Biochemist: The target is a nuclease, with this sequence: MQSRFPRWALNRPAYVCGRAVRSTEGGREGPSMRESHIEKLFVKAVKQAGGIAPKFTSPGMAGMPDRLVILPGRPTAYVELKAPGEKPRPIQLRRHHQLRALGCHVHVIDHPTQIHEVIHAIRTA

The starting minibinder is: QKRPFSPEEMAYVAENYRATRMLIEQGSDDAEEALKLFKRQAEKTDNPFVREKVEELEKLFKSQ

In silico complex, binder last:
Amino acid sequence: MQSRFPRWALNRPAYVCGRAVRSTEGGREGPSMRESHIEKLFVKAVKQAGGIAPKFTSPGMAGMPDRLVILPGRPTAYVELKAPGEKPRPIQLRRHHQLRALGCHVHVIDHPTQIHEVIHAIRTA
Amino acid sequence: QKRPFSPEEMAYVAENYRATRMLIEQGSDDAEEALKLFKRQAEKTDNPFVREKVEELEKLFKSQ
Repeated sequence: MQSRFPRWALNRPAYVCGRAVRSTEGGREGPSMRESHIEKLFVKAVKQAGGIAPKFTSPGMAGMPDRLVILPGRPTAYVELKAPGEKPRPIQLRRHHQLRALGCHVHVIDHPTQIHEVIHAIRTA
Repeated sequence: QKRPFSPEEMAYVAENYRATRMLIEQGSDDAEEALKLFKRQAEKTDNPFVREKVEELEKLFKSQ
């Protein structure tokens, strides 16, 4: 068997992903919704699903998504959180495109109704 | 109870290992929970490579 040593990926970005995922089109407006509220709901929902959604540090890489999502045995994903009606900034869109071109999973959440859909997509990727 | 992981599952373990290692190295508030989740998943297999990675992460975490 010609298995590779896991450390073969240490020279690559730590979060190389194998599959592109579609962005979920979110509905407009939850009443008086802020990004921090959506973020808290998302973090809690990920924990309820058996994972974690840590903030991470990416020095020198502008536009990186806000959080990782680690669900055991599933691809690590990147998630960008936005208040309802806000869109990713142009630098973020460029970075998301680069990550997706590398096969990473990148999701944008701008409404609480998208939280379940994103978690489901990661669980079934 | 324990089973072999598929090649796809092993790739995901490698991704989870790298994410967990990074969190430990950065002193993330989530590092301990990430390690617990990795160990819980590792308990589902007898793969010695996965066991080795658990030991590496445990050593790294204790050294922080």

Structural biologist: All the structures and binding effects here are computed, and it would take experiments to confirm them.

Biochemist: Does Y12N leave binding unchanged?

Structural biologist: No, predicted binding goes down. Tyr12, in the binder's first helix, lies against the target loop of Gly73, Arg74 and Pro75. The smaller Asn reaches only Pro75. The binder shifts, its Asn16 losing a hydrogen bond to target Gly73 and its Gln41 leaving target Pro72. The broad ring probably helps seat the helix, and Tyr stays.

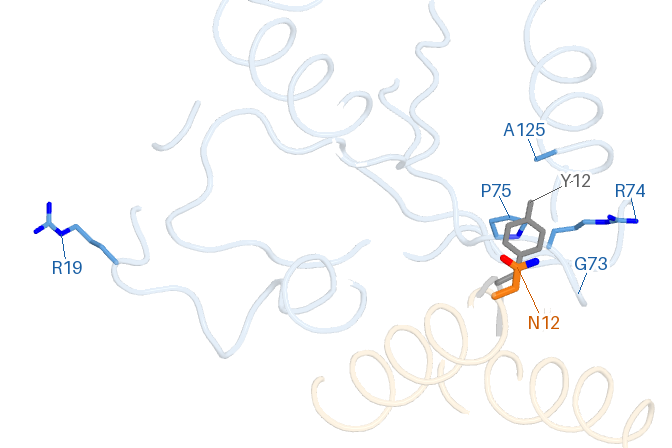
Y12N near target Gly73, Arg74 and Pro75, with the old side chain gray, the new one orange and target residues blue. Only one of the repeated predictions is pictured each time, with dashes for its possible hydrogen bonds; some don't hold up in repeat predictions, and the text doesn't count them.

Biochemist: Up, down or flat: how does N16D affect binding?

Structural biologist: Down, by prediction. Binder Asn16, in the first helix, hydrogen-bonds to the backbone of target Gly73 and Arg74. With Asp, the binder docks differently, against target Arg89, Pro90 and Ile91, with a salt bridge to Arg89. Asp lacks the amide's hydrogen-bond donor, which the original site may need. Asn stays.

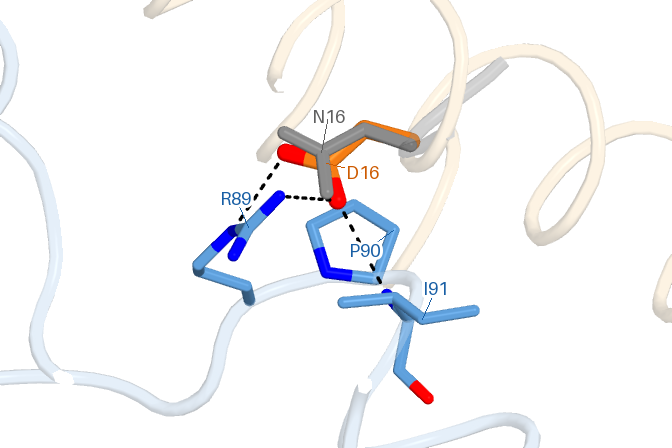
N16D near target Arg89, Pro90 and Ile91, with the old binder laid onto the new pose.

Biochemist: Should K53N bind worse than the running best?

Structural biologist: No, it is expected to bind about the same. Neither Lys nor Asn at this third-helix position keeps hold of the target. A shift brings binder Ala11 against target Trp8 and pairs binder Glu15 with target Arg12, without net benefit, so the starting design stands.

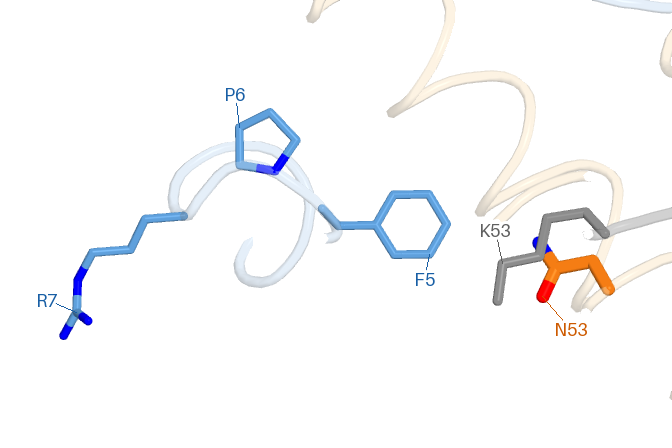
K53N with target Phe5, Pro6 and Arg7.

Biochemist: Is it true that E15V binds more poorly than the running best?

Structural biologist: Yes, far more poorly in the prediction. Binder Glu15, in the first helix, rests on target Pro75 and hydrogen-bonds to the backbone of target Thr76. A Val side chain cannot make that bond, which may be why the variant has no dependable placement. It is dropped.

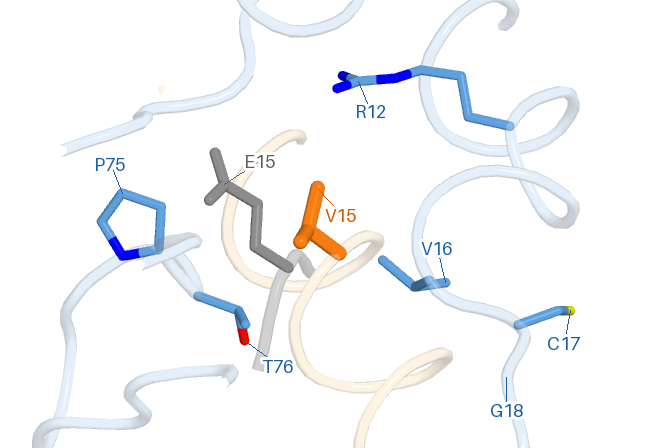
E15V with target Arg12, Pro75 and Thr76.

Biochemist: Would E15Y count as an affinity-maturing mutation?

Structural biologist: No, it sharply erodes predicted affinity. Tyr can hydrogen-bond, but its bulky ring probably cannot present the hydroxyl where Glu meets target Thr76. The docking is too uncertain to check, and Glu stays.

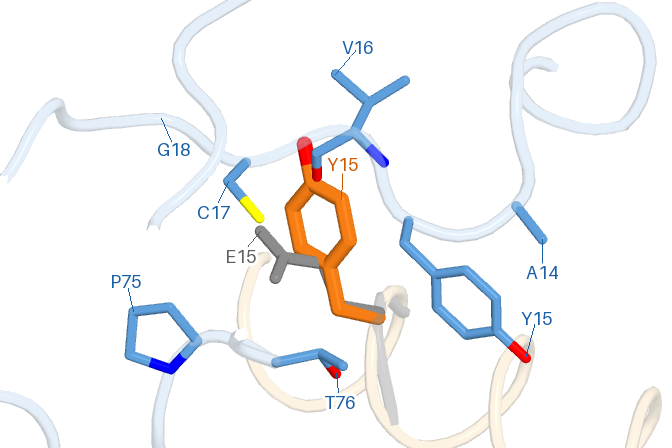
E15Y laid onto the earlier design's pose, near target Tyr15, Pro75 and Thr76.

Biochemist: After E15Q, how well does the binder bind?

Structural biologist: Better than before, according to the prediction. The binder shifts, and Gln keeps the bond to the backbone of target Thr76, though not the packing against Pro75. Gln has the reach of Glu, but is neutral and can both donate and accept hydrogen bonds, which may suit a backbone partner. This becomes the running best.

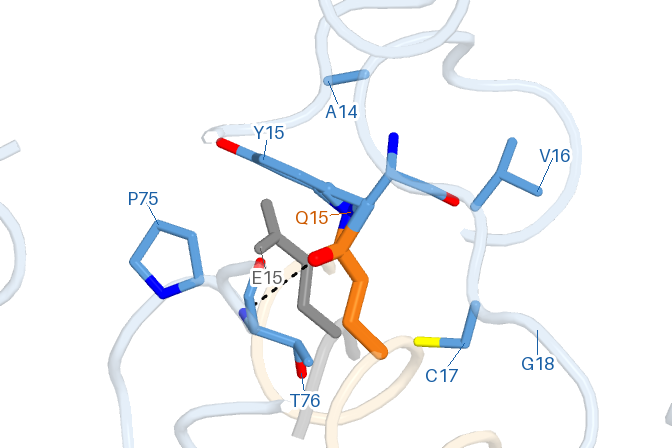
E15Q with target Tyr15, Pro75 and Thr76.

Biochemist: Does L37Y leave binding as it is?

Structural biologist: No, computed binding falls steeply. Binder Leu37, in the second helix, nestles against target Gly51, Ile52 and Pro72. Tyr may be too large and polar for that nonpolar patch, though no reliable complex emerges to show it. Leu stays.

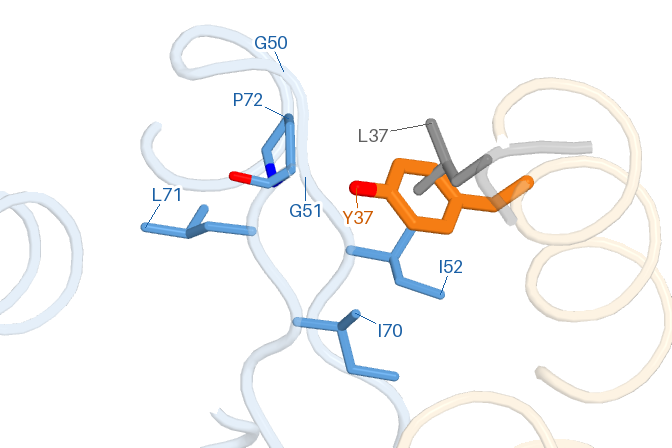
L37Y with target Gly51, Ile52 and Pro72.

Biochemist: Up, down or flat for K62A?

Structural biologist: Flat, in the prediction. Near the end of the binder's third helix, neither Lys nor Ala has a lasting target contact, so there seems little to lose. The mutation is not kept.

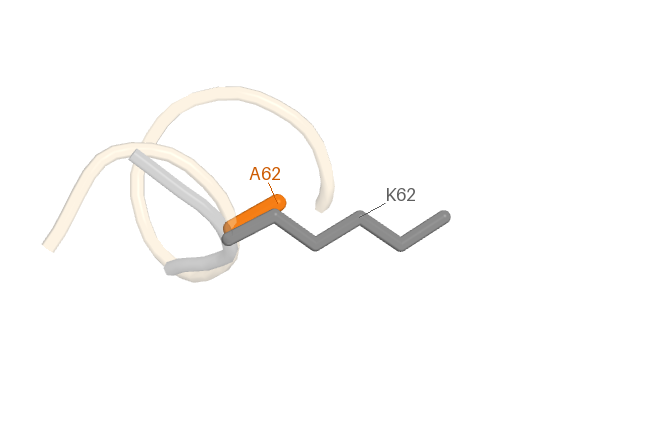
K62A, with no target residue close enough to be drawn.

Biochemist: Should we expect Q15M to bind worse than the running best?

Structural biologist: Yes, it is predicted to be far worse, and its position on the target is unresolved. Met is about as long as Gln but lacks the amide that bonds to target Thr76, suggesting that length alone is insufficient. Gln stays.

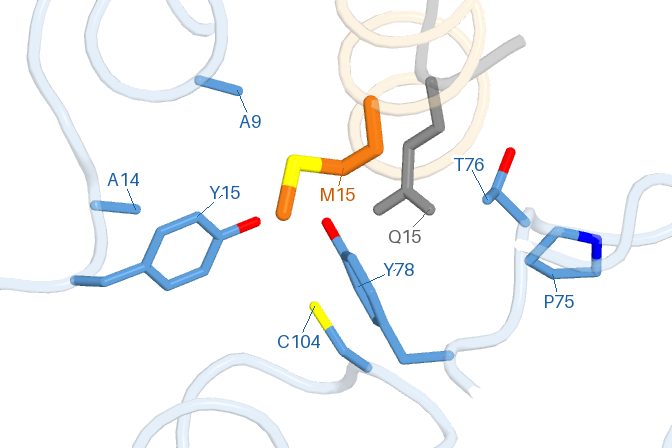
Q15M with target Pro75, Thr76 and Tyr78.

Biochemist: Is it fair to say that V13H binds more poorly?

Structural biologist: Yes, modelled binding is much weaker. Binder Val13, in the first helix, touches target Phe5, whereas His finds no steady partner. The binder shifts, and its Asn16 and Gln41 gain bonds to the backbone of target Thr76 and Gly73, respectively. Losing the nonpolar contact may outweigh those gains. Val stays.

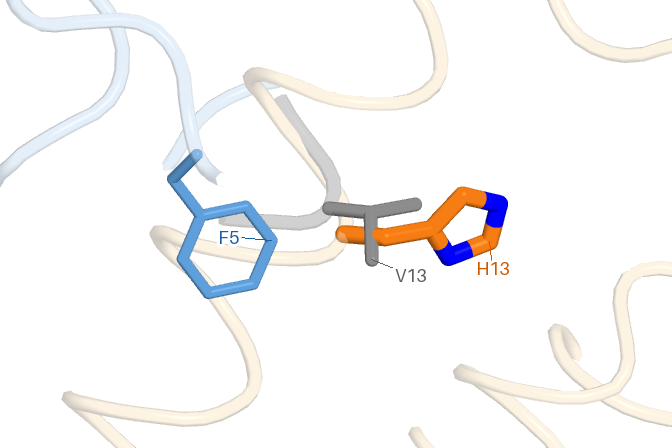
V13H with target Phe5.

Biochemist: Would Q26K mature affinity?

Structural biologist: No, it lowers predicted affinity. Binder Gln26, late in the first helix, only grazes target Arg19, and Lys makes no lasting contact. So small a difference does not explain the loss. Gln stays.

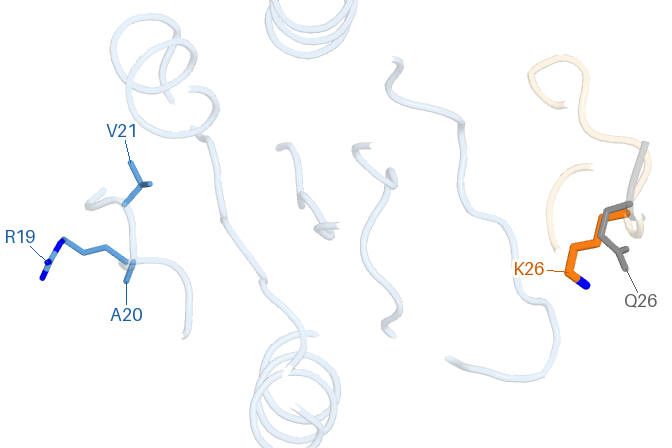
Q26K with target Arg19, Ala20 and Val21.

Biochemist: How well does the binder do after R18W?

Structural biologist: About as well as before, by prediction. Binder Arg18, in the first helix, hydrogen-bonds to the backbone of target Leu10. Trp bonds to the backbone of target Ala9 instead and spreads over Asn11, Arg12, Pro13 and Val16. Binder Met10 also meets target Ser3 and Arg4. However, binder Arg21 comes close to target Arg12, and their repulsion may offset the added packing. The running best is unchanged.

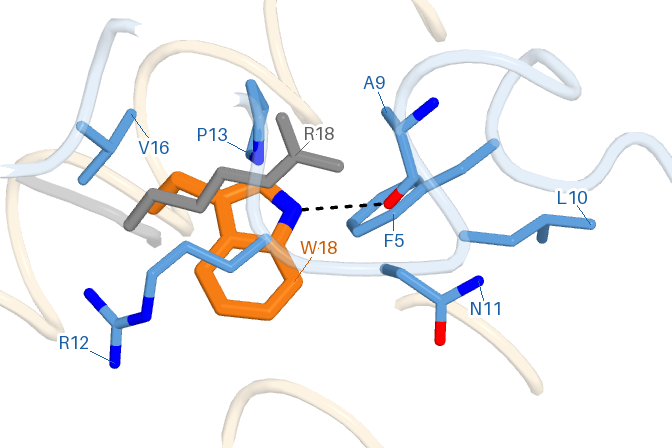
R18W with target Ala9, Leu10, Asn11, Arg12, Pro13 and Val16.

Biochemist: Does P7Q leave binding unchanged?

Structural biologist: Yes, predicted binding is about the same. This position opens the binder's first helix, and neither residue steadily engages the target. Pro stays.

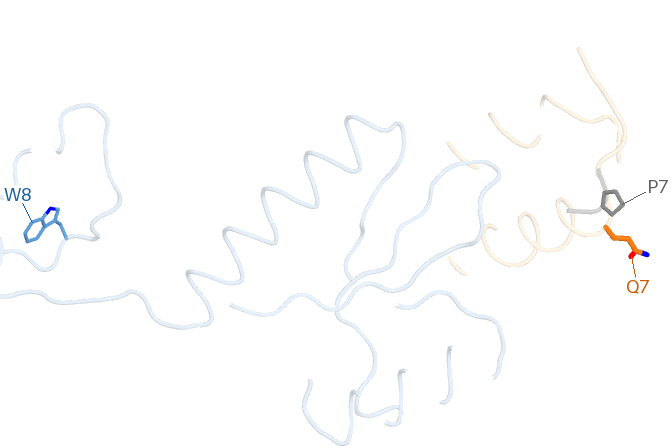
P7Q with target Trp8.

Biochemist: Does Q15F send binding up, down or leave it flat?

Structural biologist: Far down, in the prediction, with no trustworthy docking. Phe adds nonpolar surface but has no polar group for the backbone of target Thr76, and the surface is apparently no substitute. Gln stays.

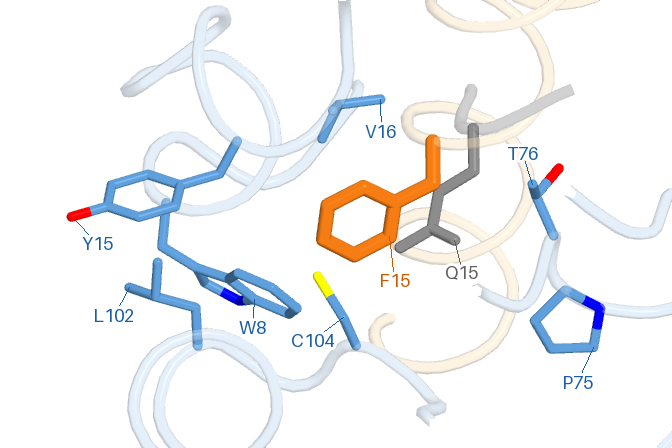
Q15F with target Trp8, Pro75 and Thr76.

Biochemist: Should Y12M bind worse than the running best?

Structural biologist: Yes, that is the prediction. Met touches target Gly73, Arg74 and Pro75 as Tyr does, but the binder shifts. Its Asn16 takes over the bond to target Thr76 from its Gln15, and its Ala19 moves from target Ile70 to Thr76. Binder Leu23 gains target Leu68, while binder Leu37 loses target Gly51. As with Asn, the missing ring may leave the helix less well seated. Tyr stays.

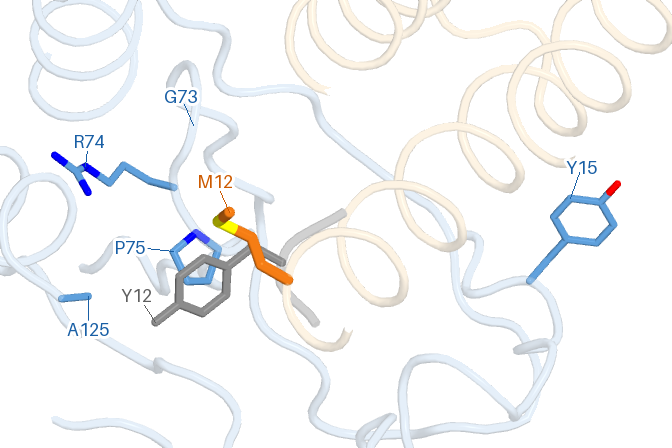
Y12M with target Gly73, Arg74 and Pro75.

Biochemist: Is it true that Q15A binds more poorly?

Structural biologist: Yes, computed binding is far weaker, with no settled placement. Ala favors helices and is unlikely to clash, but cannot reach target Thr76 as Gln does. This trial suggests that the missing polar group matters even without added bulk. Gln stays.

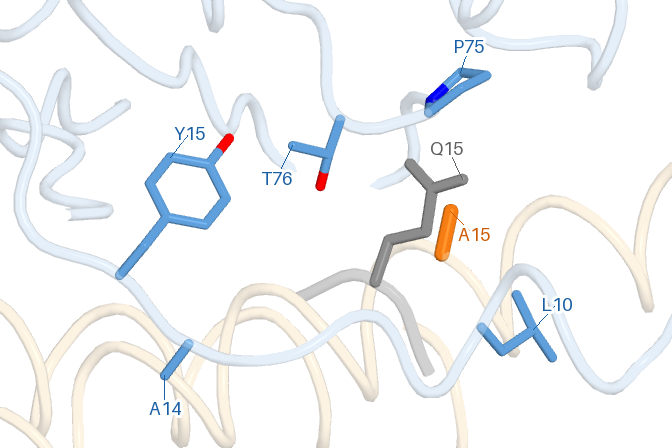
Q15A with target Tyr15, Pro75 and Thr76.

Biochemist: Would E56K be an affinity-maturing mutation?

Structural biologist: Yes, it raises predicted affinity. The binder shifts, but neither Glu nor Lys at this third-helix position steadily touches the target, so the contacts do not explain the gain. Reversing the charge could alter longer-range electrostatics or the binder's own fold. E56K joins E15Q in the running best.

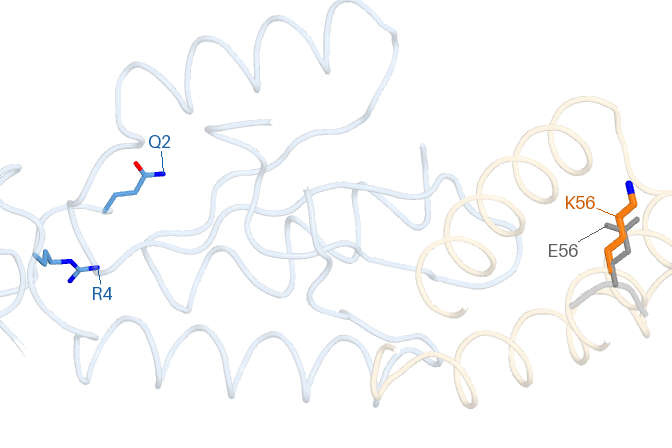
E56K with target Gln2 and Arg4.

Biochemist: After L37E, how well does the binder bind?

Structural biologist: Far less well, the prediction says, and where it sits is uncertain. Burying a charge where Leu meets target Gly51, Ile52 and Pro72 would probably be costly. Together with L37Y, this points to a need for a moderately sized nonpolar side chain. Leu stays.

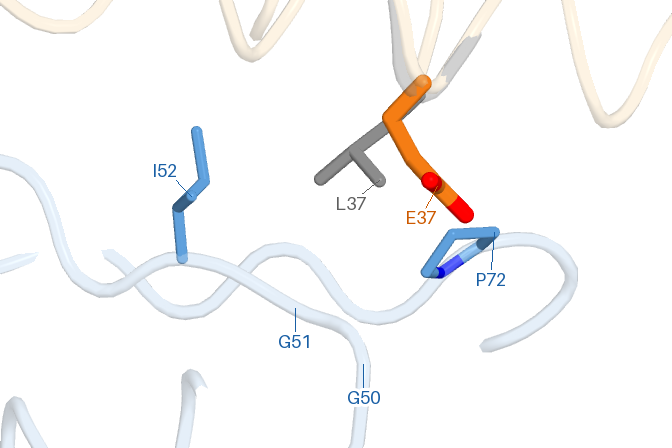
L37E laid onto the earlier design's pose, near target Gly51, Ile52 and Pro72.

Biochemist: Does D30K leave binding unchanged?

Structural biologist: No, modelled binding goes down. Both Asp and Lys lean on target Pro54, so the contacts offer no explanation. The position is near the start of the binder's second helix, where a negative charge is often stabilizing, and that may matter here. Asp stays.

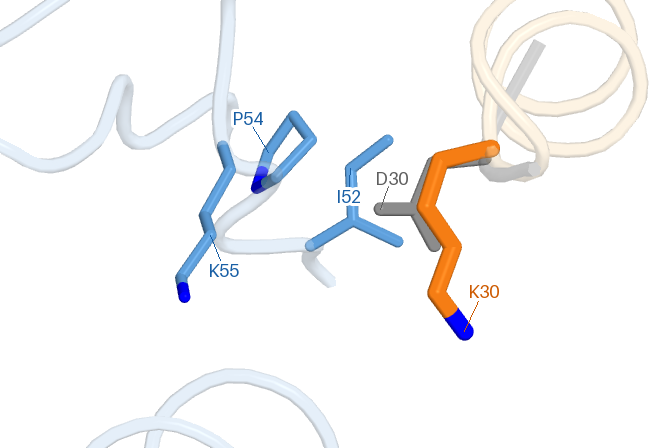
D30K with target Ile52, Pro54 and Lys55.

Biochemist: Which design is best overall?

Structural biologist: E15Q+E56K, which is predicted to bind far better than the start, with a confidently modelled interface. Its sequence is: QKRPFSPEEMAYVAQNYRATRMLIEQGSDDAEEALKLFKRQAEKTDNPFVREKVEKLEKLFKSQ

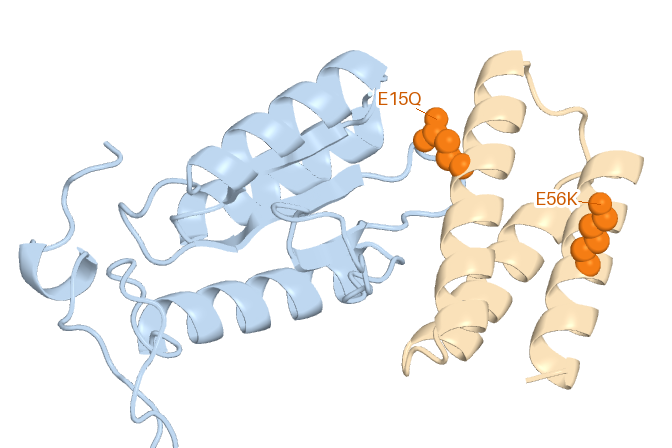
The whole final complex, with the target pale blue, the binder pale orange and the E15Q+E56K side chains as orange spheres.

Biochemist: What does this target want from a binder?

Structural biologist: The predictions favor a first helix that meets the target loop from Gly73 to Thr76 with an aromatic ring and neutral amides. In the final complex, binder Tyr12 covers target Gly73, Arg74 and Pro75. Binder Gln15 rests on Pro75 and hydrogen-bonds with Thr76, while binder Asn16 bonds to Thr76 and the backbone of Arg74.

Alongside, they favor nonpolar packing, notably binder Leu37 against target Gly51, Ile52 and Pro72. Binder Ala19, Met22 and Leu23 extend the interface over target Ile70, Phe56, Leu68 and Pro54, and binder Glu33 and Gln41 flank Leu37, though no trial tests those five positions. Elsewhere on the binder, the predictions prefer Val13, Gln26, Asp30 and Lys56, while the mutations tried at 7, 18, 53 and 62 make little difference.

They argue against losing the ring at binder position 12, and against His at 13, Asp at 16 or Lys at 26 or 30. They also strongly disfavor a bulky ring or a negative charge at 37, and short, nonpolar or aromatic side chains at 15, where the long, neutral amide of Gln does best.